Antibody Fv variants against polyketide cyclase

Target, polyketide cyclase from Paracoccaceae: MRQRPHCNNHVTPDAKDAKMIALPPAIVTYFAATHDAARHSFDTCFAPSAVVQDEARTHRGLAEIKAWHIAANAPVSAVVPLALREKAGRSIVTAKVSGSFKGSPATLDFSFAMDAGLITELEIT

Starting Fv, numbered sequentially along each chain: VH: QITLKESGPTLVKPTQTLTLTCTVSGFSLSIYNDHWIRQPPGKALEWLGVIYVAGKKEYNAAFMSRLTITKDNSKNQVVLTMNNMDPVDTATYYCARPGRGRFALDYWGQGTLVTVSS VL: DIQMTQSPSSLSASVGDRVTITCKASQDIDDDLAWYQQKPGKAPKLLIYDASTRATGVPDRFSGSGYGTDFTFTISSLQPEDIATYFCQQTLEYPYTFGQGTKLEIK

The two are predicted to dock like this:
């Protein structure tokens, strides 16, 4: 049996190896989409009427969200999840985003609302 | 200019249903969550619930059997419905919104006092 | 639910005084705490969020500190317009819960 790469969690931030982050499956799929040029995997992690809010713009539904992500992700070379917090109905992933965009690298918060294992809302700040 | 304004009846009889409308201006309900909070006279604030941008709702369990929150983004309105009102539900009712990427409530309506009395 | 307990319930101070109000959470809430000012007959006004960050337009005489369960709100030099009730709120989880408030009066 293969051992999991991350064995237990969000155990205390004082641990030196807090970089291995156990994320909900739909959120793992979202971050993996950088390797999916057409964002076909978004059909499996977003609710059909989901909303993404980024840079004061709102993108509603899978077609708009895919188009948004293709454009927004074009200058991005890496996204590294650093931490997960659960707060007031949201899963918040802090990630380091690197690429050819002005201000790289940036630390951004990806705030997800979930329902029935699917992403219903994403706000990036 | 960001505003929220609560409207509805100020006097309700016991057992009746309360319906309050929060009308927002200066921001979009397609971008911001909206919360309902109440304050009984001389007492602490009580959080009632939230309606999310995409329409998901979360309610305080103490009220959830009697409470419904709905919204209409095109009308800039959030509606609170609370069934089976009792004199202990006498309070000022507020709607409020958080900031982007924040959880604290940075804009509140002026509130509307609802008295539940025979 | 997370209980929020404030101390004191009321206090009187003179203009220019340093005022300190405390808030305790019944469990660890990290820095997920806000402070509000409420004047009679008015809606609450957000002063501090994330325990120590001032909201936009809030004078720098207002400050907050703390992490975990114990939090402090300070007015460094009390002004006449600061007469109000002040209360804390945890923002970690629903239901949001609020302290009972501290009434602040000027001597």
């Amino acid at each position: 049996m293969r051992q999991r790469p991350h064995c237990n969690n969000h155990v205390t931030p004082d641990a030196k190896d807090a970089k291995m982050i156990a994320l909900p499956p739909a959120i793992v799929t979202y971050f993996a989409a950088t390797h999916d040029a057409a964002r076909h995997s978004f059909d499996t992690c977003f609710a059909p009427s989901a909303v993404v809010q980024d840079e004061a713009r709102t993108h509603r539904g899978l077609a708009e969200i895919k188009a948004w992500h293709i454009a927004a992700n074009a200058p991005v070379s890496a996204v590294v999840p650093l931490a997960l917090r659960e707060k007031a109905g949201r899963s918040i992933v802090t990630a380091k985003v690197s690429g050819s965009f002005k201000g790289s690298p940036a630390t951004l918060d990806f705030s997800f609302a979930m329902d029935a294992g699917l992403i219903t809302e994403l706000e990036i700040t | 200019q960001i505003t929220l304004k609560e409207s509805g009846p100020t006097l309700v009889k016991p057992t009746q249903t309360l319906t309050l409308t929060c009308t927002v201006s200066g921001f979009s309900l397609s971008i911001y969550n909206d919360h309902w909070i109440r304050q009984p006279p001389g007492k602490a604030l009580e959080w009632l619930g939230v309606i999310y941008v995409a329409g998901k709702k979360e309610y305080n369990a103490a009220f959830m059997s009697r409470l419904t929150i709905t919204k209409d983004n095109s009308k800039n309105q959030v509606v609170l419905t609370m069934n089976n009102m009792d004199p202990v539900d006498t309070a000022t009712y507020y709607c409020a919104r958080p900031g982007r990427g924040r959880f604290a409530l940075d804009y509140w309506g002026q509130g509307t006092l609802v008295t539940v009395s025979s | 639910d997370i209980q929020m307990t404030q101390s004191p319930s009321s206090l009187s101070a003179s203009v220019g005084d340093r005022v300190t109000i405390t808030c305790k959470a019944s469990q660890d809430i990290d820095d997920d705490l806000a402070w509000y000012q409420q004047k009679p007959g008015k809606a609450p006004k957000l002063l501090i969020y994330d325990a120590s960050t001032r909201a936009t337009g809030v004078p720098d005489r207002f400050s907050g500190s703390g992490y975990g369960t114990d939090f402090t709100f300070t007015i460094s030099s009390l002004q006449p317009e600061d007469i109000a009730t002040y209360f804390c709120q945890q923002t970690l989880e629903y239901p949001y819960t609020f302290g009972q408030g501290t009434k602040l009066e000027i001597k």

All structures and outcomes here are computed, and none is measured.

The first candidate carries heavy p.Ile31Asp in CDR-H1. Predicted affinity: an improvement over the starting design. Isoleucine offers only a backbone hydrogen bond to target Gln53. Aspartate keeps it and adds a hydrogen bond to target Thr58 and a salt bridge to target Arg60, so a carboxylate appears to suit this polar patch. This candidate becomes the running best.

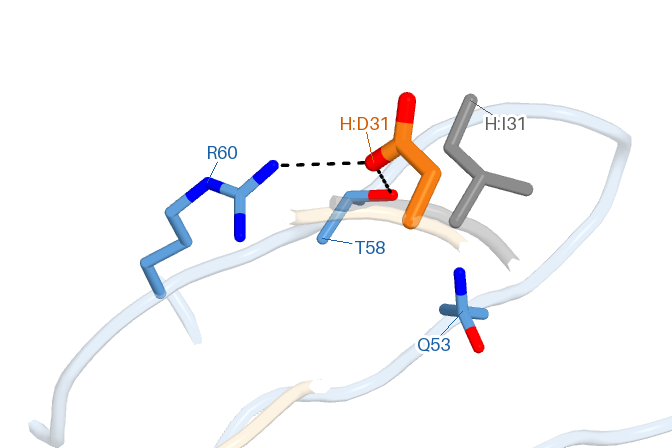
Heavy p.Ile31Asp, with the old side chain gray, the new one orange, and target Gln53, Thr58 and Arg60 blue. Here and below, any dashes link polar atoms that lie close in one sampled model; a bond that most other predictions lack is treated as absent in the text.

Heavy p.Gly101Arg in CDR-H3 with light p.Leu92Gln in CDR-L3 is worth a look, because the pair impairs predicted binding. Heavy Gly101 has a backbone hydrogen bond to target Glu123, which arginine trades for contact with target Thr125. Light 92 keeps its backbone bond to target Ala88. The lost bond is a plausible cause, though neither swap is tested alone.

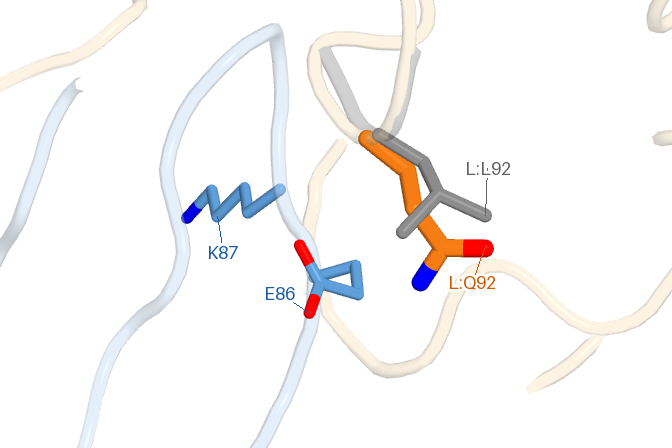
Light p.Leu92Gln with target Glu86 and Lys87.

With heavy p.Val53Pro in place in CDR-H2, predicted binding falls sharply. Valine rests against target Val51 and hydrogen-bonds through its backbone to target Glu121. The variant cannot be placed reliably on the target. Proline lacks an amide hydrogen and restricts the backbone, which may disrupt this arrangement.

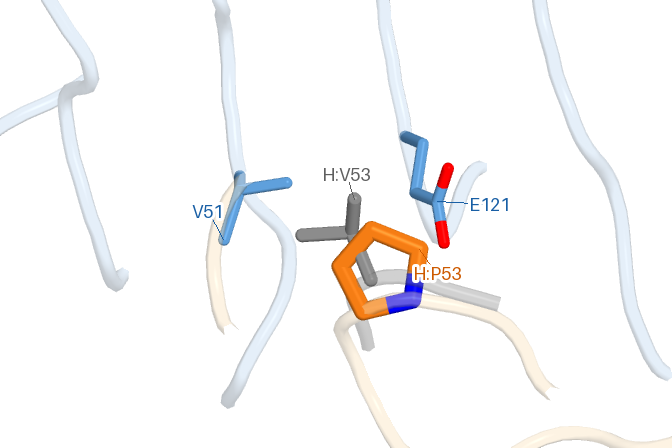
Heavy p.Val53Pro laid onto the earlier pose, with target Val51 and Glu121.

Modelled affinity after heavy p.Val53Tyr and light p.Tyr96Phe stands far below that of the running best. Beforehand, heavy Val53 meets target Val51 and Glu121, and light Tyr96 in CDR-L3 lies against target Ala88. No dependable binding geometry emerges afterward. The ring may be too bulky at heavy 53, but the hydroxyl lost at light 96 could also matter.

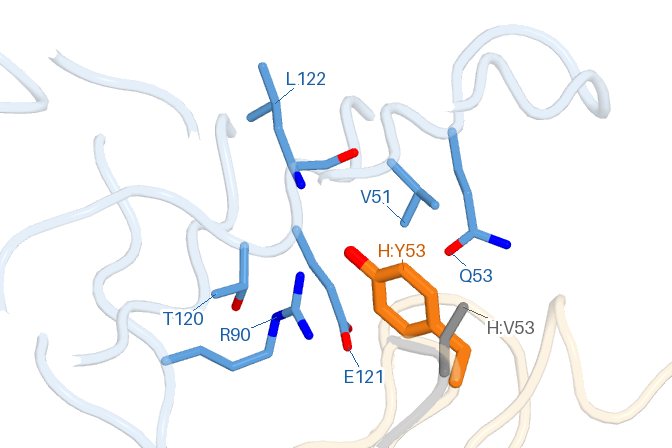
Heavy p.Val53Tyr laid onto the earlier pose, with target residues including Val51, Gln53 and Glu121.

The candidate with heavy p.Asn33Arg in CDR-H1 and heavy p.Ala104His in CDR-H3 shows improved predicted binding. Asparagine only grazes target Glu121, while arginine sits near target Arg90, a normally unfavorable pairing of like charges. Heavy 104 has no lasting target contact in either form. Heavy Ala54 gains contact with target Val51, but the contacts do not clearly explain the improvement. Both swaps are carried forward.

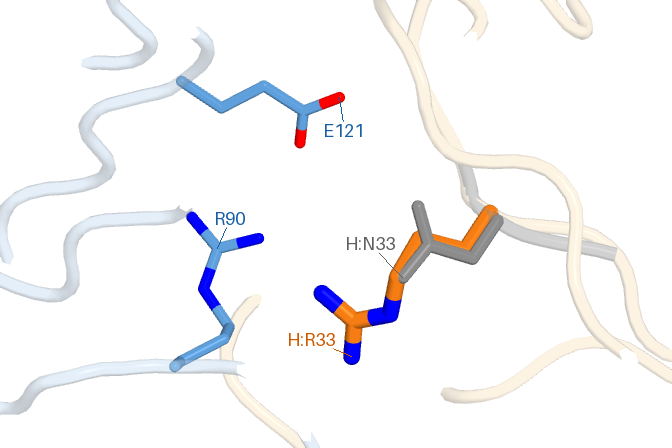
Heavy p.Asn33Arg with target Arg90 and Glu121.

Predicted affinity for light p.Thr91Trp in CDR-L3: a steep decline from the running best. Threonine brushes target Lys87 and Ala88. Tryptophan presses against that lysine, while heavy Arg100 loses its packing against target Glu123. The large ring may shift neighboring loops at a cost that outweighs its own contact.

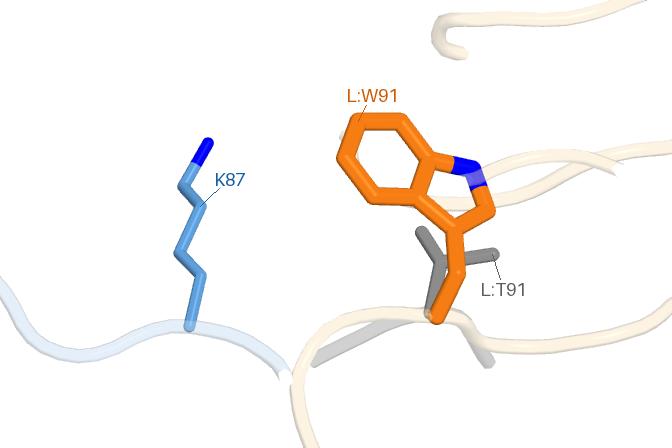
Light p.Thr91Trp with target Lys87.

Heavy p.Lys56Asp in CDR-H2 is worth a look, because it greatly impairs modelled binding. Lysine hydrogen-bonds to the backbone of target Met114 and lies along target Asp115. Aspartate touches target Thr120, but gives up the bond and brings a negative charge close to target Asp115. Repulsion and the missing donor probably both contribute, despite a new contact between heavy Arg100 and target Ala56.

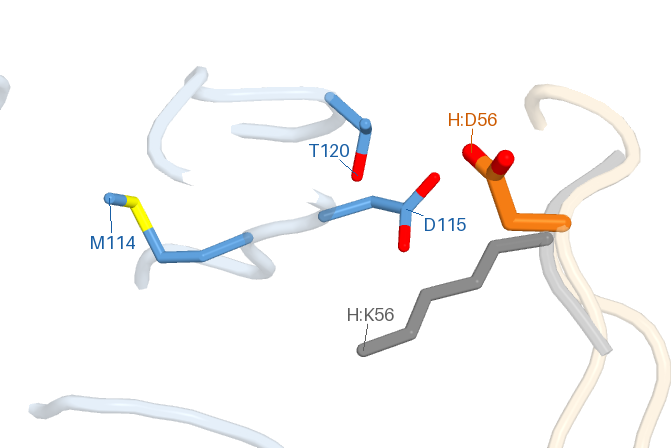
Heavy p.Lys56Asp with target Met114, Asp115 and Thr120.

With heavy p.Arg100Met in CDR-H3 and light p.Tyr94Ile in CDR-L3 in place, computed binding falls steeply. The arginine contacts target Gln53 and forms a salt bridge with target Glu123. The tyrosine covers target Ala88 and Gly89 and hydrogen-bonds to the alanine's backbone. The variant adopts a different pose, with methionine against target Thr107 and isoleucine making no stable contact. Losing these polar groups may loosen the original orientation, though their effects cannot be separated.

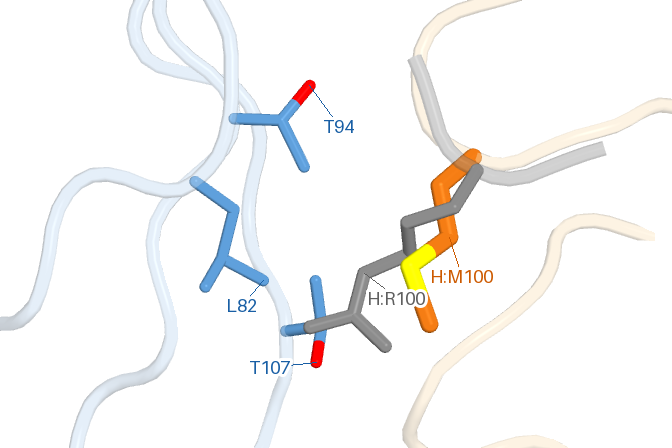
Heavy p.Arg100Met, with the old binder laid onto the new pose, and target Leu82, Thr94 and Thr107.

Predicted affinity after heavy p.Phe103Met and light p.Thr91Asp stands far below that of the running best. Heavy Phe103 in CDR-H3 nestles among target Lys87, Ala88, Arg90 and Ile92, and methionine keeps all but the isoleucine. Light Asp91 turns a glancing contact with target Lys87 into a salt bridge. Elsewhere, heavy Arg33 settles against target Arg90, heavy Ala54 leaves target Val51, and light Tyr94 leaves target Gly89. Poorer hydrophobic packing may outweigh the new charge pair.

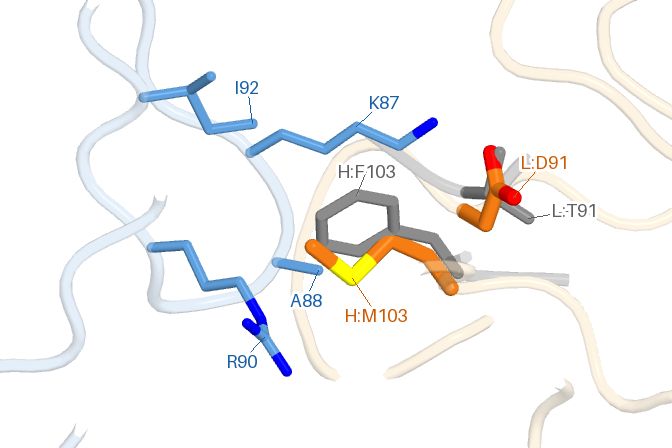
Heavy p.Phe103Met and light p.Thr91Asp with target Lys87, Ala88, Arg90 and Ile92.

The candidate with heavy p.Ser30Gly in CDR-H1 and light p.Thr91Asp shows improved modelled binding. Glycine loses serine's side-chain hydrogen bond to target Arg60 but keeps the backbone one. Light Asp91 again pairs with target Lys87, and light Tyr94 again leaves target Gly89. The salt bridge may help, as may glycine's backbone freedom, but neither is isolated. The result also suggests that methionine is the liability in the preceding candidate. Both swaps join the running best.

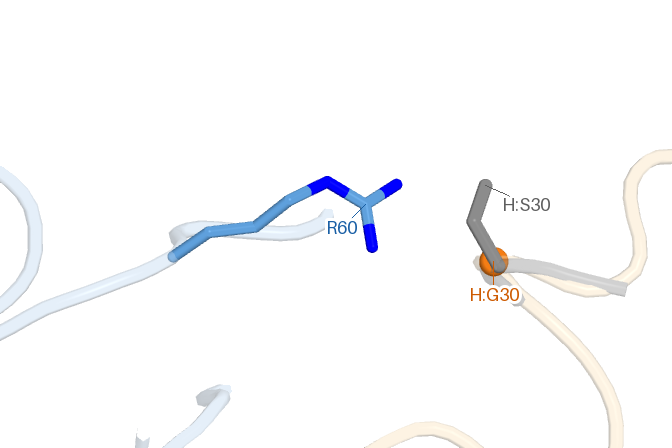
Heavy p.Ser30Gly with target Arg60.

Predicted affinity for heavy p.Gly30Ser with heavy p.Asp31Ile: a decline from the running best. Both swaps restore starting residues. The backbone bond at heavy 30 moves from target Arg60 to Thr58, and isoleucine loses aspartate's links to both, keeping only the backbone bond to target Gln53. Heavy Arg33 gains a salt bridge to target Glu123, apparently too little to compensate. This agrees with the first candidate's preference for aspartate.

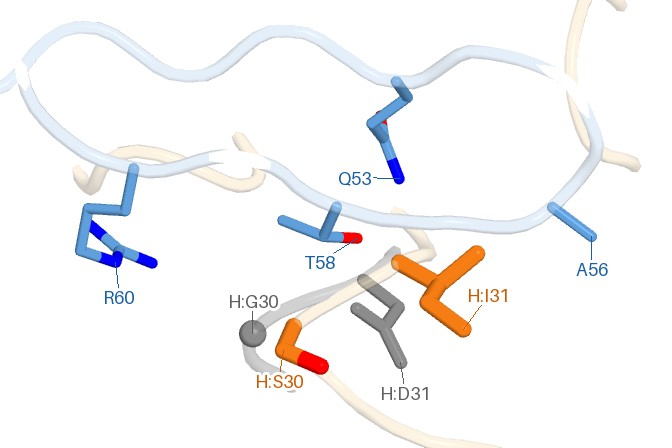
Heavy p.Asp31Ile and p.Gly30Ser with target Gln53, Ala56, Thr58 and Arg60.

Heavy p.Tyr52Trp in CDR-H2 with heavy p.Phe103Leu is worth a look, because the pair severely impairs computed binding. Tryptophan keeps tyrosine's contacts with target Ala113 and Glu121 and extends to target Gly89 and Arg90. Leucine holds target Lys87 and Ala88 but loses Arg90 and Ile92. Heavy Val53 gains packing against target Glu121, while light Tyr96 parts from target Ala88. An underfilled site at heavy 103 would fit the methionine result, although crowding by tryptophan remains possible.

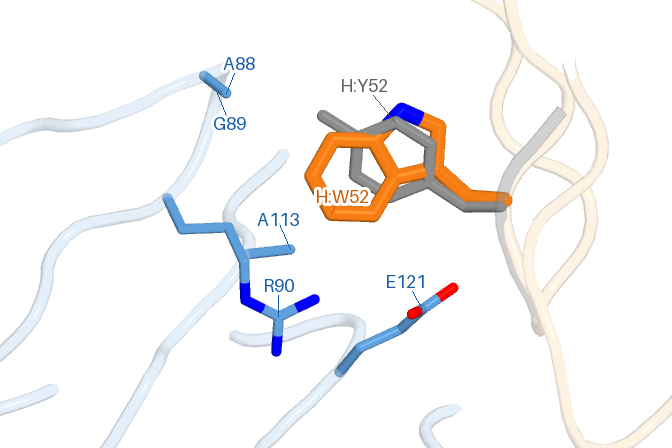
Heavy p.Tyr52Trp with target Ala88, Gly89, Arg90, Ala113 and Glu121.

With light p.Asp31Gln in place in CDR-L1, predicted binding stays about level. Light Asp31 forms a salt bridge with target Arg85 in the starting design, but has no persistent partner in the running best, and glutamine finds none either. That probably explains why the charge matters little here. The swap is not kept.

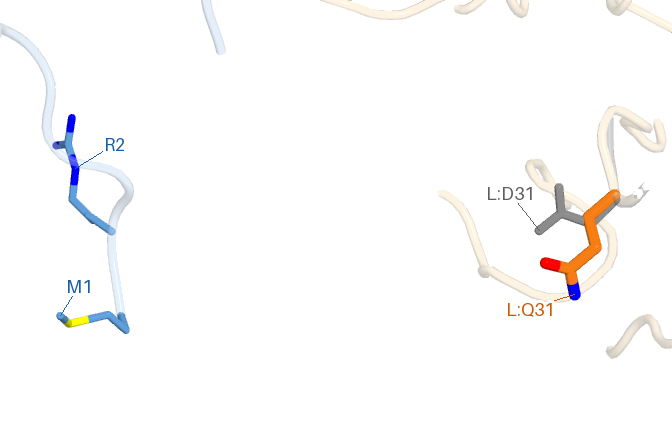
Light p.Asp31Gln with target Met1 and Arg2.

Modelled affinity after light p.Asp91Tyr and light p.Tyr96Arg stands far below that of the running best. These swaps remove the carboxylate paired with target Lys87 and the ring resting on target Ala88. The variant's placement is too uncertain to assign new contacts. Added bulk and positive charge beside a basic stretch of the target could each be responsible.

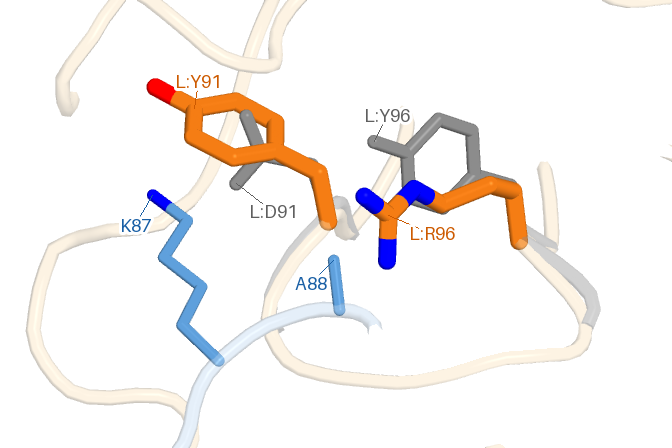
Light p.Asp91Tyr and p.Tyr96Arg laid onto the earlier pose, with target Lys87 and Ala88.

The heavy p.Tyr52Phe candidate shows essentially unchanged predicted binding. Either ring lies against target Ala113 and Glu121, suggesting that the hydroxyl is dispensable. Heavy Ala54 loses contact with target Val51 at little apparent cost. The running best keeps tyrosine.

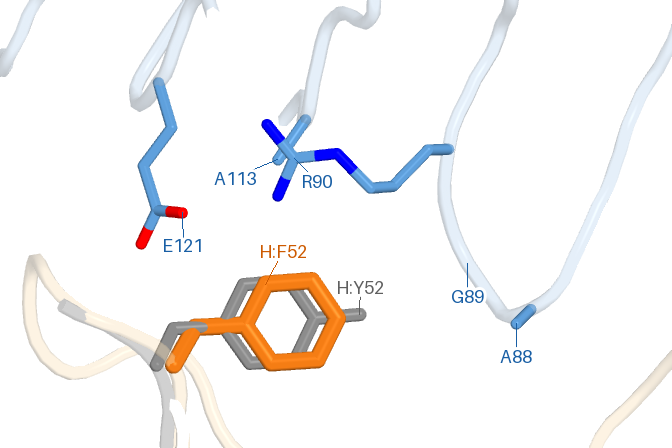
Heavy p.Tyr52Phe with target Ala88, Gly89, Arg90, Ala113 and Glu121.

Predicted affinity for heavy p.Phe103Tyr with light p.Asp31Asn: no real departure from the running best. Tyrosine preserves phenylalanine's contacts with target Lys87, Ala88, Arg90 and Ile92 and adds a hydrogen bond to target Ser111. Heavy Arg33 gains one to the backbone of target Ala88, and light 31 remains disengaged. The new bonds may only repay the cost of shedding water. Neither swap is kept.

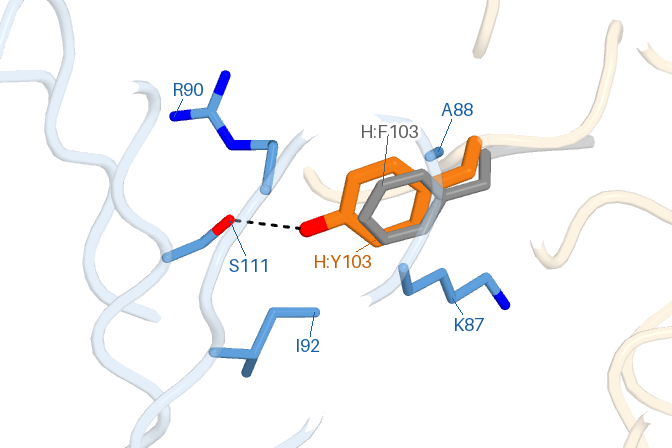
Heavy p.Phe103Tyr with target Lys87, Ala88, Arg90, Ile92 and Ser111.

The best design overall combines heavy p.Ser30Gly, p.Ile31Asp, p.Asn33Arg and p.Ala104His with light p.Thr91Asp. It is predicted to bind far better than the start, and its interface is modelled with confidence.

Its sequence: VH: QITLKESGPTLVKPTQTLTLTCTVSGFSLGDYRDHWIRQPPGKALEWLGVIYVAGKKEYNAAFMSRLTITKDNSKNQVVLTMNNMDPVDTATYYCARPGRGRFHLDYWGQGTLVTVSS VL: DIQMTQSPSSLSASVGDRVTITCKASQDIDDDLAWYQQKPGKAPKLLIYDASTRATGVPDRFSGSGYGTDFTFTISSLQPEDIATYFCQQDLEYPYTFGQGTKLEIK

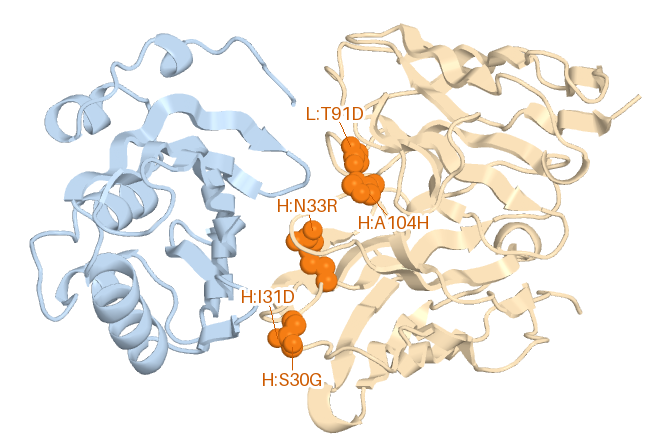
The whole final complex, target pale blue and binder pale orange, with side chains that differ from the start as orange spheres.

Against this target, the predictions favor matching local charges: aspartate at heavy 31 for target Thr58 and Arg60, lysine at heavy 56 near target Met114 and Asp115, and aspartates at light 32 and 91 for target Lys87. Of these, only the heavy positions are backed by single swaps. Light Asp91 and heavy Gly30 are favored as a pair, as are heavy Arg33 and His104.

They also favor phenylalanine or tyrosine at heavy 103, reaching target Ile92, and either ring at heavy 52, against target Ala113 and Glu121. The best models keep light Tyr94 and Tyr96 around target Ala88, arginine at heavy 100, and backbone bonds from heavy Val53 and Ala54 to target Glu121, heavy Gly101 to target Glu123, and light Leu92 to target Ala88. Light 31 tolerates neutral amides.

The predictions argue against proline at heavy 53, aspartate at heavy 56 and tryptophan at light 91. Less certainly, because the evidence comes from paired swaps, they disfavor tyrosine at heavy 53 or light 91, arginine at heavy 101 or light 96, and aliphatic replacements at heavy 100, heavy 103 or light 94.